Scientist: The target is a bacterial DUF2007 domain-containing protein, with this sequence: MKELLRTNDPVRLSFLTSLLRDADIRVVQMDAHTSIVEGSIGAIQRRLMVADEDYAPARRLLLDAGEDMPDA

The starting design is an 82-residue minibinder: NEKEEFIKKLVKRAKKYMKKFRKELKKVRKKDGELSEEDRAELRRLVRILQILIRLLEENGYDGEELEELKRKVERYWKAVQ

Structure prediction before any mutation:
């Protein structure tokens, strides 16, 4: 599994998840566990995870839709 | 109320993509005549995104007059890119 992006915006998360699934790309949402002091209620991020083989097509799909993507 | 804010943000996103569609269509029509298949594919992608946003609005209980107008506009857009 590779991380496609992180967001704390539930609207963006729902939209991007639906966009990927509409293109038949399996996506999993996960909590971000990169900080030991992560316990903050208001800034919890979710990770969108895809299979390694789906990373390139998923990234391309989101870029073509006009969504901002982090550098891979 | 969090649900109303969620719906408002979805509507805002739908309006953003409607603007993108109209802007792209205007650019394509300025290209001296015919829509290429690449231009049609891009416009169809934008319509598909709007359809996804309408579905998300419906799933979250949005059923106002604004949604019905949005659905009608998106249907006209779909017909225009066939």
């Amino acid at each position: 599994m590779k991380e496609l992006l992180r967001t704390n915006d539930p609207v963006r998360l729902s939209f991007l998840t639906s966009l990927l699934r509409d293109a038949d790309i399996r996506v999993v949402q996960m909590d971000a566990h990169t900080s030991i002091v992560e316990g903050s209620i208001g800034a919890i991020q979710r990770r969108l995870m895809v299979a390694d083989e789906d990373y390139a097509p998923a990234r391309r799909l989101l870029l073509d839709a006009g969504e901002d993507m982090p550098d891979a | 109320n969090e649900k109303e804010e969620f719906i408002k943000k979805l509507v805002k996103r739908a309006k953003k993509y409607m603007k993108k569609f109209r802007k792209e269509l205007k650019k394509v029509r300025k290209k001296d005549g015919e829509l290429s298949e690449e231009d049609r594919a891009e416009l169809r992608r934008l319509v598909r995104i709007l359809q996804i946003l309408i579905r998300l609005l419906e799933e979250n209980g949005y059923d106002g007059e604004e949604l019905e107008e949005l659905k009608r506009k998106v249907e006209r857009y779909w017909k225009a890119v066939q």

Where do they meet?

Colleague: The binder's first two helices cover a hydrophobic patch formed by target Pro10, Val11, Phe15, Leu19 and Ala65, bordered by the charged Arg12, Asp22, Asp64 and Glu67. The complexes are computed models and the binding outcomes are predictions drawn from them, with nothing measured.

Scientist: The first step mutates binder Leu10 to Met, Ile52 to Ser and Leu53 to Trp. Is that expected to enhance or reduce affinity?

Colleague: It is expected to reduce it greatly. In the parent, meaning the best design so far, Leu10 on helix 1 touches target Val11. On helix 2, Ile52 meets target Leu19 and Asp22, and Leu53 meets target Phe15. The variant has no reliable bound arrangement, so lost packing and crowding are only possible explanations.

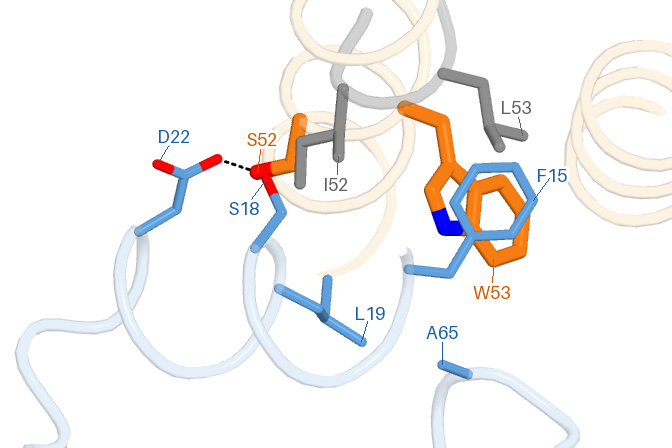
Ile52 to Ser and Leu53 to Trp near target Phe15, Leu19 and Asp22, with old side chains gray, new ones orange and target residues blue. Dashes in these pictures mark polar contacts in a single prediction; a bond that most other predictions lack is treated as absent in the text.

Scientist: With Arg13 to Asn, Glu42 to Asn and Arg48 to Tyr, does binding match, exceed or fall short of the parent's?

Colleague: It is predicted to fall far short. Binder Arg13 lies against target Phe15 and forms a salt bridge with Glu67, binder Arg48 pairs with target Asp22, and binder Glu42 only grazes target Asp64. Removing those salt bridges may matter, but the variant's placement is too uncertain to tell.

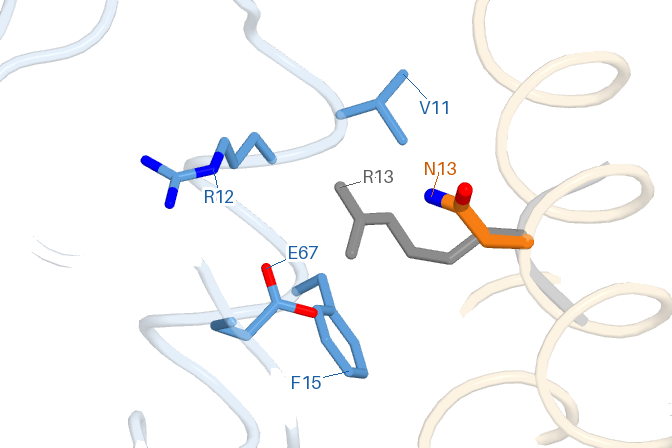
Arg13 to Asn, overlaid on the parent's pose, beside target Val11, Arg12, Phe15 and Glu67.

Scientist: Could Arg13 to Pro, Ile49 to Val and Ile52 to Lys weaken the interaction?

Colleague: Yes, severe weakening is predicted, with no dependable pose. Binder Ile49 normally rests on target Phe15 and Ala65, and valine is shorter. Proline may also distort helix 1, while lysine brings a charge toward target Leu19. Their effects cannot be separated.

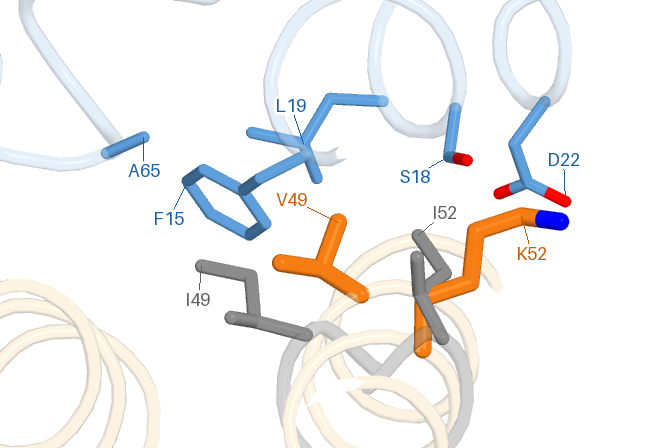
Ile52 to Lys and Ile49 to Val near target Phe15, Leu19, Asp22 and Ala65.

Scientist: Would Arg13 to Tyr alone disrupt binding?

Colleague: No, predicted binding looks undisturbed. Tyrosine gives up the salt bridge to target Glu67 but removes a positive charge near target Arg12, and it touches target Val11 as well as Phe15. Binder Lys9 also pairs with target Asp9. Gains and losses may cancel, and the starting design remains the parent.

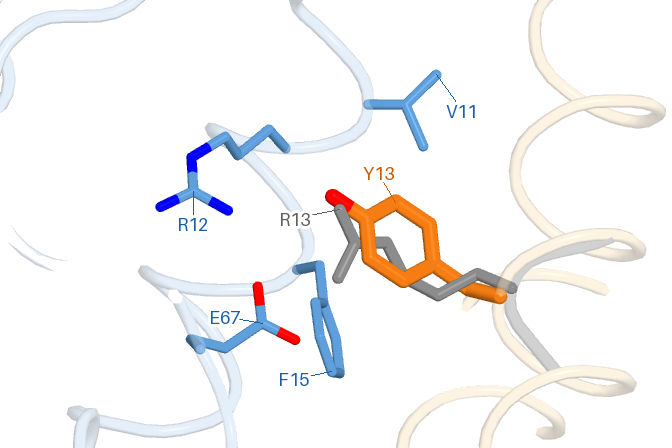
Arg13 to Tyr beside target Val11, Arg12, Phe15 and Glu67.

Scientist: Which way does binding move when Arg13 to Tyr comes with Lys20 to Arg and Trp78 to His?

Colleague: Upward, by prediction, and this becomes the parent. Tyr13 lies against target Val11, Arg12 and Phe15, and binder Lys9 again pairs with target Asp9. Further along helix 1, Arg20 hydrogen-bonds to the backbone of target Ala65, which lysine only brushes. Position 78, on helix 3, has no lasting target contact either way. Tyr13 alone is neutral, so the new hydrogen bond is a plausible contributor, though no variant isolates it.

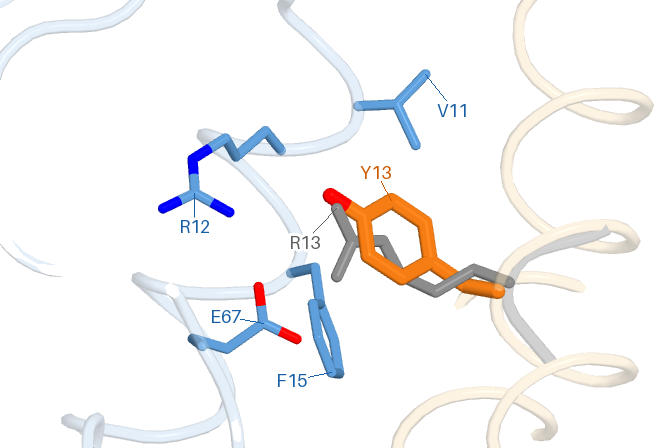
Arg13 to Tyr among target Val11, Arg12, Phe15 and Glu67.

Scientist: Should Tyr13 to Phe, Tyr17 to Trp and Arg45 to Lys raise or lower affinity?

Colleague: They are expected to lower it. Tyr17, on helix 1, touches target Phe15 and hydrogen-bonds to target Glu67 and the Ala65 backbone, whereas tryptophan merely skims Ala65. Phe13 loses target Arg12, and Lys45 on helix 2 hardly reaches target Asp64, where arginine packs. Binder Lys9, Lys16 and Arg20 lose polar links too. New contacts, including a salt bridge from binder Arg55 to target Asp22, apparently do not compensate.

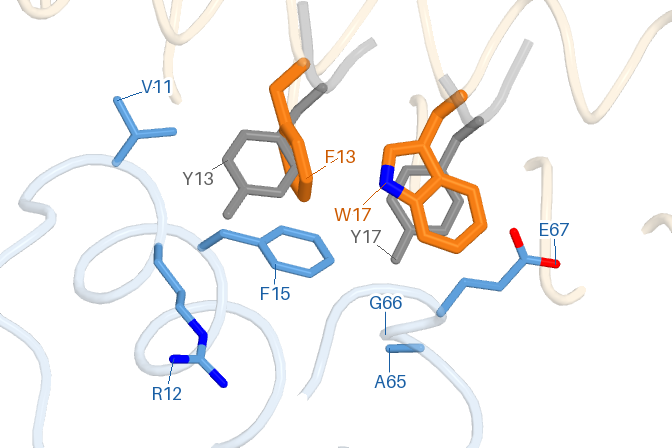
Tyr13 to Phe and Tyr17 to Trp near target Arg12, Phe15, Ala65 and Glu67.

Scientist: Does a variant with Leu10 to Ala, Arg20 to Gly and Arg45 to Gln retain the parent's binding, exceed it or fall short?

Colleague: It falls far short in the prediction. Ala10 scarcely touches target Val11, Gly20 loses the hydrogen bond to target Ala65, and Gln45 trades packing on target Asp64 for glancing contacts. The shorter side chains probably leave the patch poorly covered, and glycine may loosen the helix.

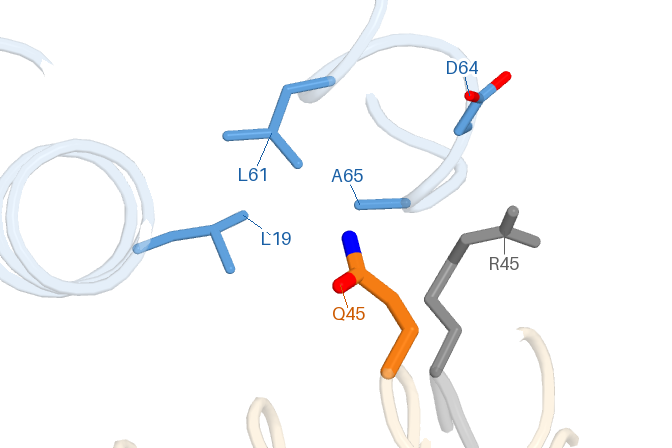
Arg45 to Gln near target Leu19, Leu61, Asp64 and Ala65.

Scientist: Could Tyr17 to Asn, Arg48 to Gln and Leu56 to Ile weaken the interaction?

Colleague: Yes, it is predicted to be much weaker. Asn17 keeps none of tyrosine's contacts, and Gln48 loses the salt bridge to target Asp22. Ile56, on helix 2, still meets target Phe15 while shifting from target Ser18 to Ser14, so the first two mutations seem likelier causes.

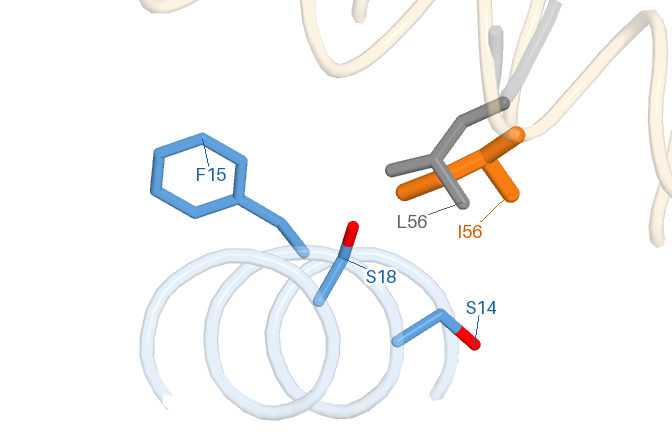
Leu56 to Ile beside target Ser14, Phe15 and Ser18.

Scientist: Would Tyr13 to Phe by itself disrupt binding?

Colleague: Yes, modelled binding is weaker. Both rings rest on target Val11, Arg12 and Phe15. Tyrosine's hydroxyl therefore seems useful, but the contacts do not show why.

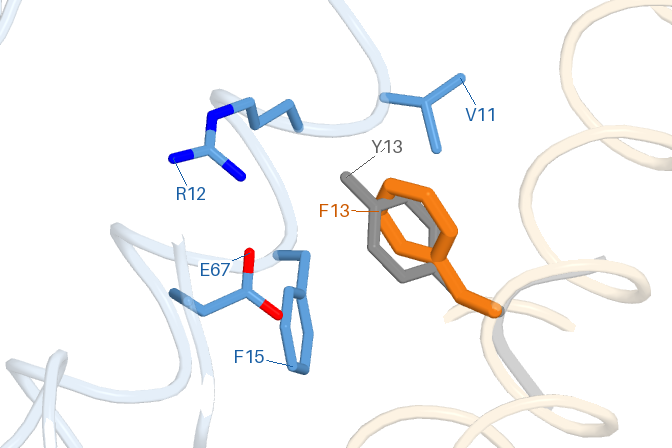
Tyr13 to Phe beside target Val11, Arg12, Phe15 and Glu67.

Scientist: For Arg45 to Leu, what is the direction of any change?

Colleague: Upward: predicted binding improves, and this variant is the new parent. Leucine keeps the packing against target Asp64 and adds target Ala65. Arginine might look a natural partner for aspartate, but it makes no salt bridge here. A nonpolar side chain apparently suits this edge of the patch better.

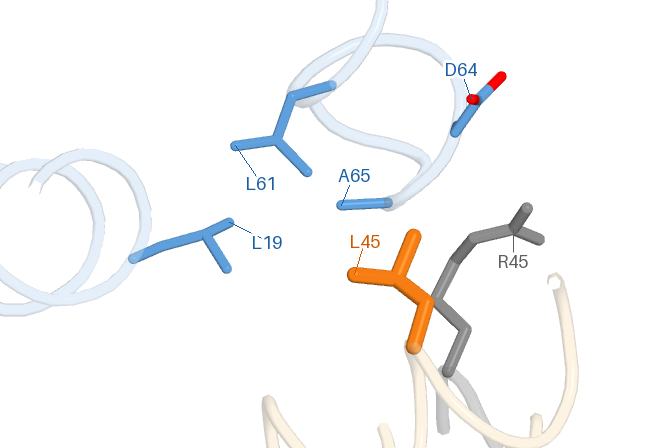
Arg45 to Leu near target Leu19, Leu61, Asp64 and Ala65.

Scientist: Is Leu50 to Ile expected to enhance or reduce affinity?

Colleague: It is expected to do neither. This helix 2 position has no steady contact with the target in either form. Binder Leu45 loses its contact with target Ala65 at no clear cost, so that contact may not fully explain the previous gain. The parent stays.

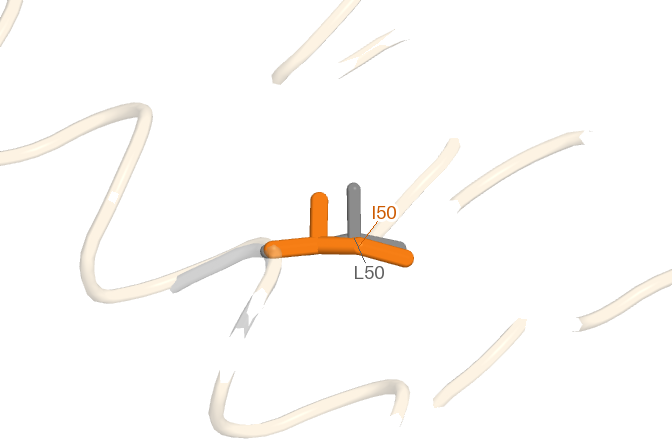
Leu50 to Ile, with no target residue near enough to draw.

Scientist: With Leu45 to Ala, Ile52 to Lys and Leu53 to Val, does binding match, exceed or trail the parent's?

Colleague: It is predicted to trail badly. In the parent, these side chains cover target Asp64, Ala65, Ser18, Leu19, Asp22 and Phe15. Shrinking two and charging the other plausibly spoils the hydrophobic face of helix 2, though no trustworthy pose emerges to confirm it.

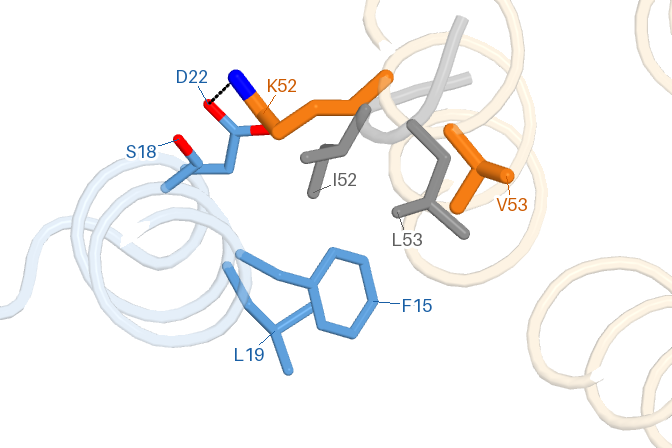
Ile52 to Lys and Leu53 to Val near target Phe15, Ser18, Leu19 and Asp22.

Scientist: Could Leu10 to Phe, Tyr17 to Arg and Ile52 to Val weaken the interaction?

Colleague: Yes, a large loss is expected, and the binder cannot be placed with confidence. Phenylalanine might crowd target Val11, arginine replaces a ring that both packs and hydrogen-bonds, and valine offers target Leu19 less surface. Any of these could contribute.

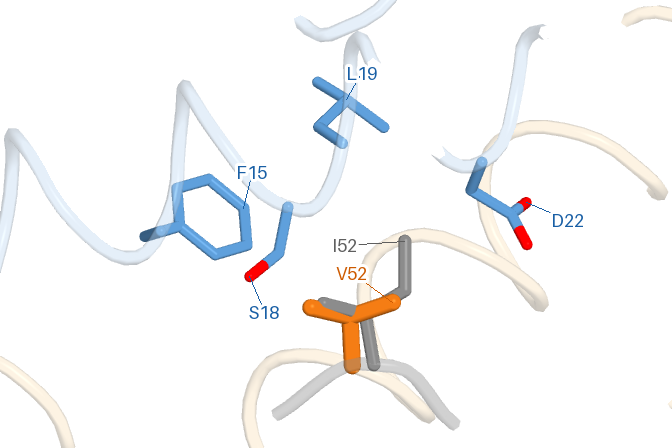
Ile52 to Val near target Phe15, Ser18, Leu19 and Asp22.

Scientist: Would Leu45 to Lys disrupt binding?

Colleague: Yes, computed binding declines. Leucine sits against target Asp64 and Ala65, while lysine only grazes Asp64, and binder Ile52 loses target Ser18. As with arginine, a positive charge here seems worth less than nonpolar packing.

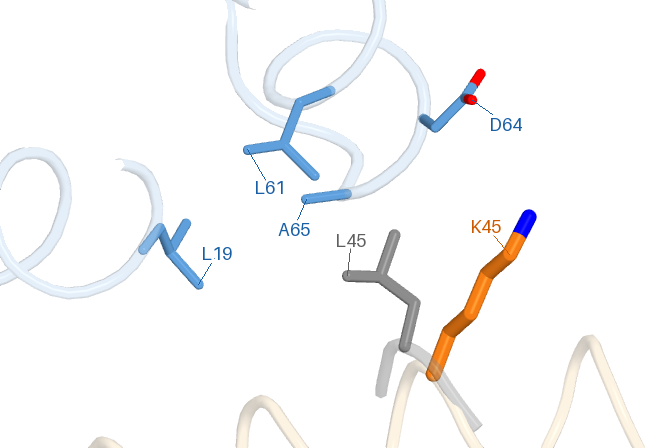
Leu45 to Lys near target Leu19, Leu61, Asp64 and Ala65.

Scientist: Which way does binding go in the step with Leu10 to Met, Tyr13 to Phe and Arg48 to Met?

Colleague: Sharply downward, by prediction. Met10 still touches target Val11, but Phe13 keeps only target Phe15. Met48 loses the salt bridge to target Asp22, although binder Arg55 forms one instead, and binder Lys16 loses its bridge to target Glu67. Phe13 is unfavorable alone, and the larger drop suggests the other mutations add to the cost.

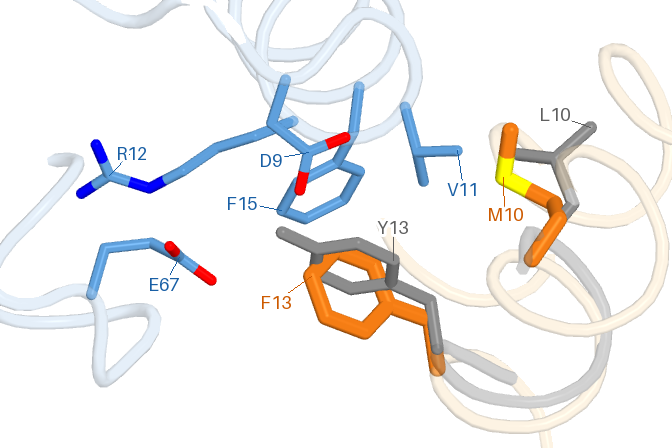
Tyr13 to Phe and Leu10 to Met near target Val11, Arg12 and Phe15.

Scientist: Should Lys31 to Arg raise or lower affinity?

Colleague: Neither is expected. Both residues sit in a binder loop without sustained target contact, and the mutation is not kept.

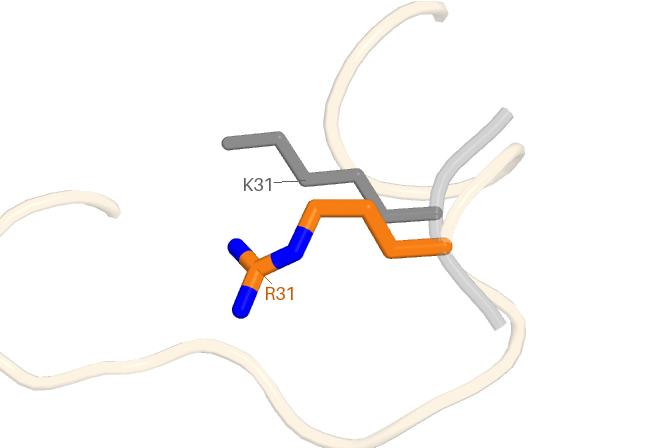
Lys31 to Arg, with no target residue near enough to draw.

Scientist: Which design is best overall?

Colleague: The one carrying Arg13 to Tyr, Lys20 to Arg, Arg45 to Leu and Trp78 to His. It is predicted to bind far better than the start, with a confidently modelled interface. Its sequence is: NEKEEFIKKLVKYAKKYMKRFRKELKKVRKKDGELSEEDRAELRLLVRILQILIRLLEENGYDGEELEELKRKVERYHKAVQ

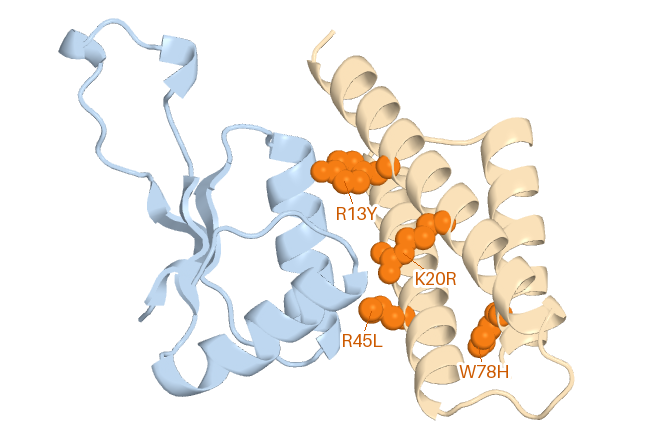
The final complex, with the target pale blue, the binder pale orange and side chains that differ from the start as orange spheres.

Scientist: What does this target want from a binder?

Colleague: The predictions favor hydrophobic cover on the central patch. Binder Phe6 and Leu10 meet target Val11, binder Ile49, Leu53 and Leu56 surround target Phe15, and binder Ile52 covers target Leu19. At binder position 45, leucine does better than arginine or lysine, despite the nearby acid.

They also favor tyrosine over phenylalanine at binder position 13, and keeping Tyr17, which combines packing with hydrogen bonds. Around the rim, the preferred design uses basic residues with definite partners: binder Lys16 with target Glu67, binder Arg48 with target Asp22, and binder Arg20 with the backbone of target Asp64 and Ala65.

The predictions discourage shrinking or charging the hydrophobic face, putting proline or glycine in helix 1, and replacing binder Tyr17 or Arg48, although those warnings all come from combined mutations. Conservative swaps away from the interface are expected to change little.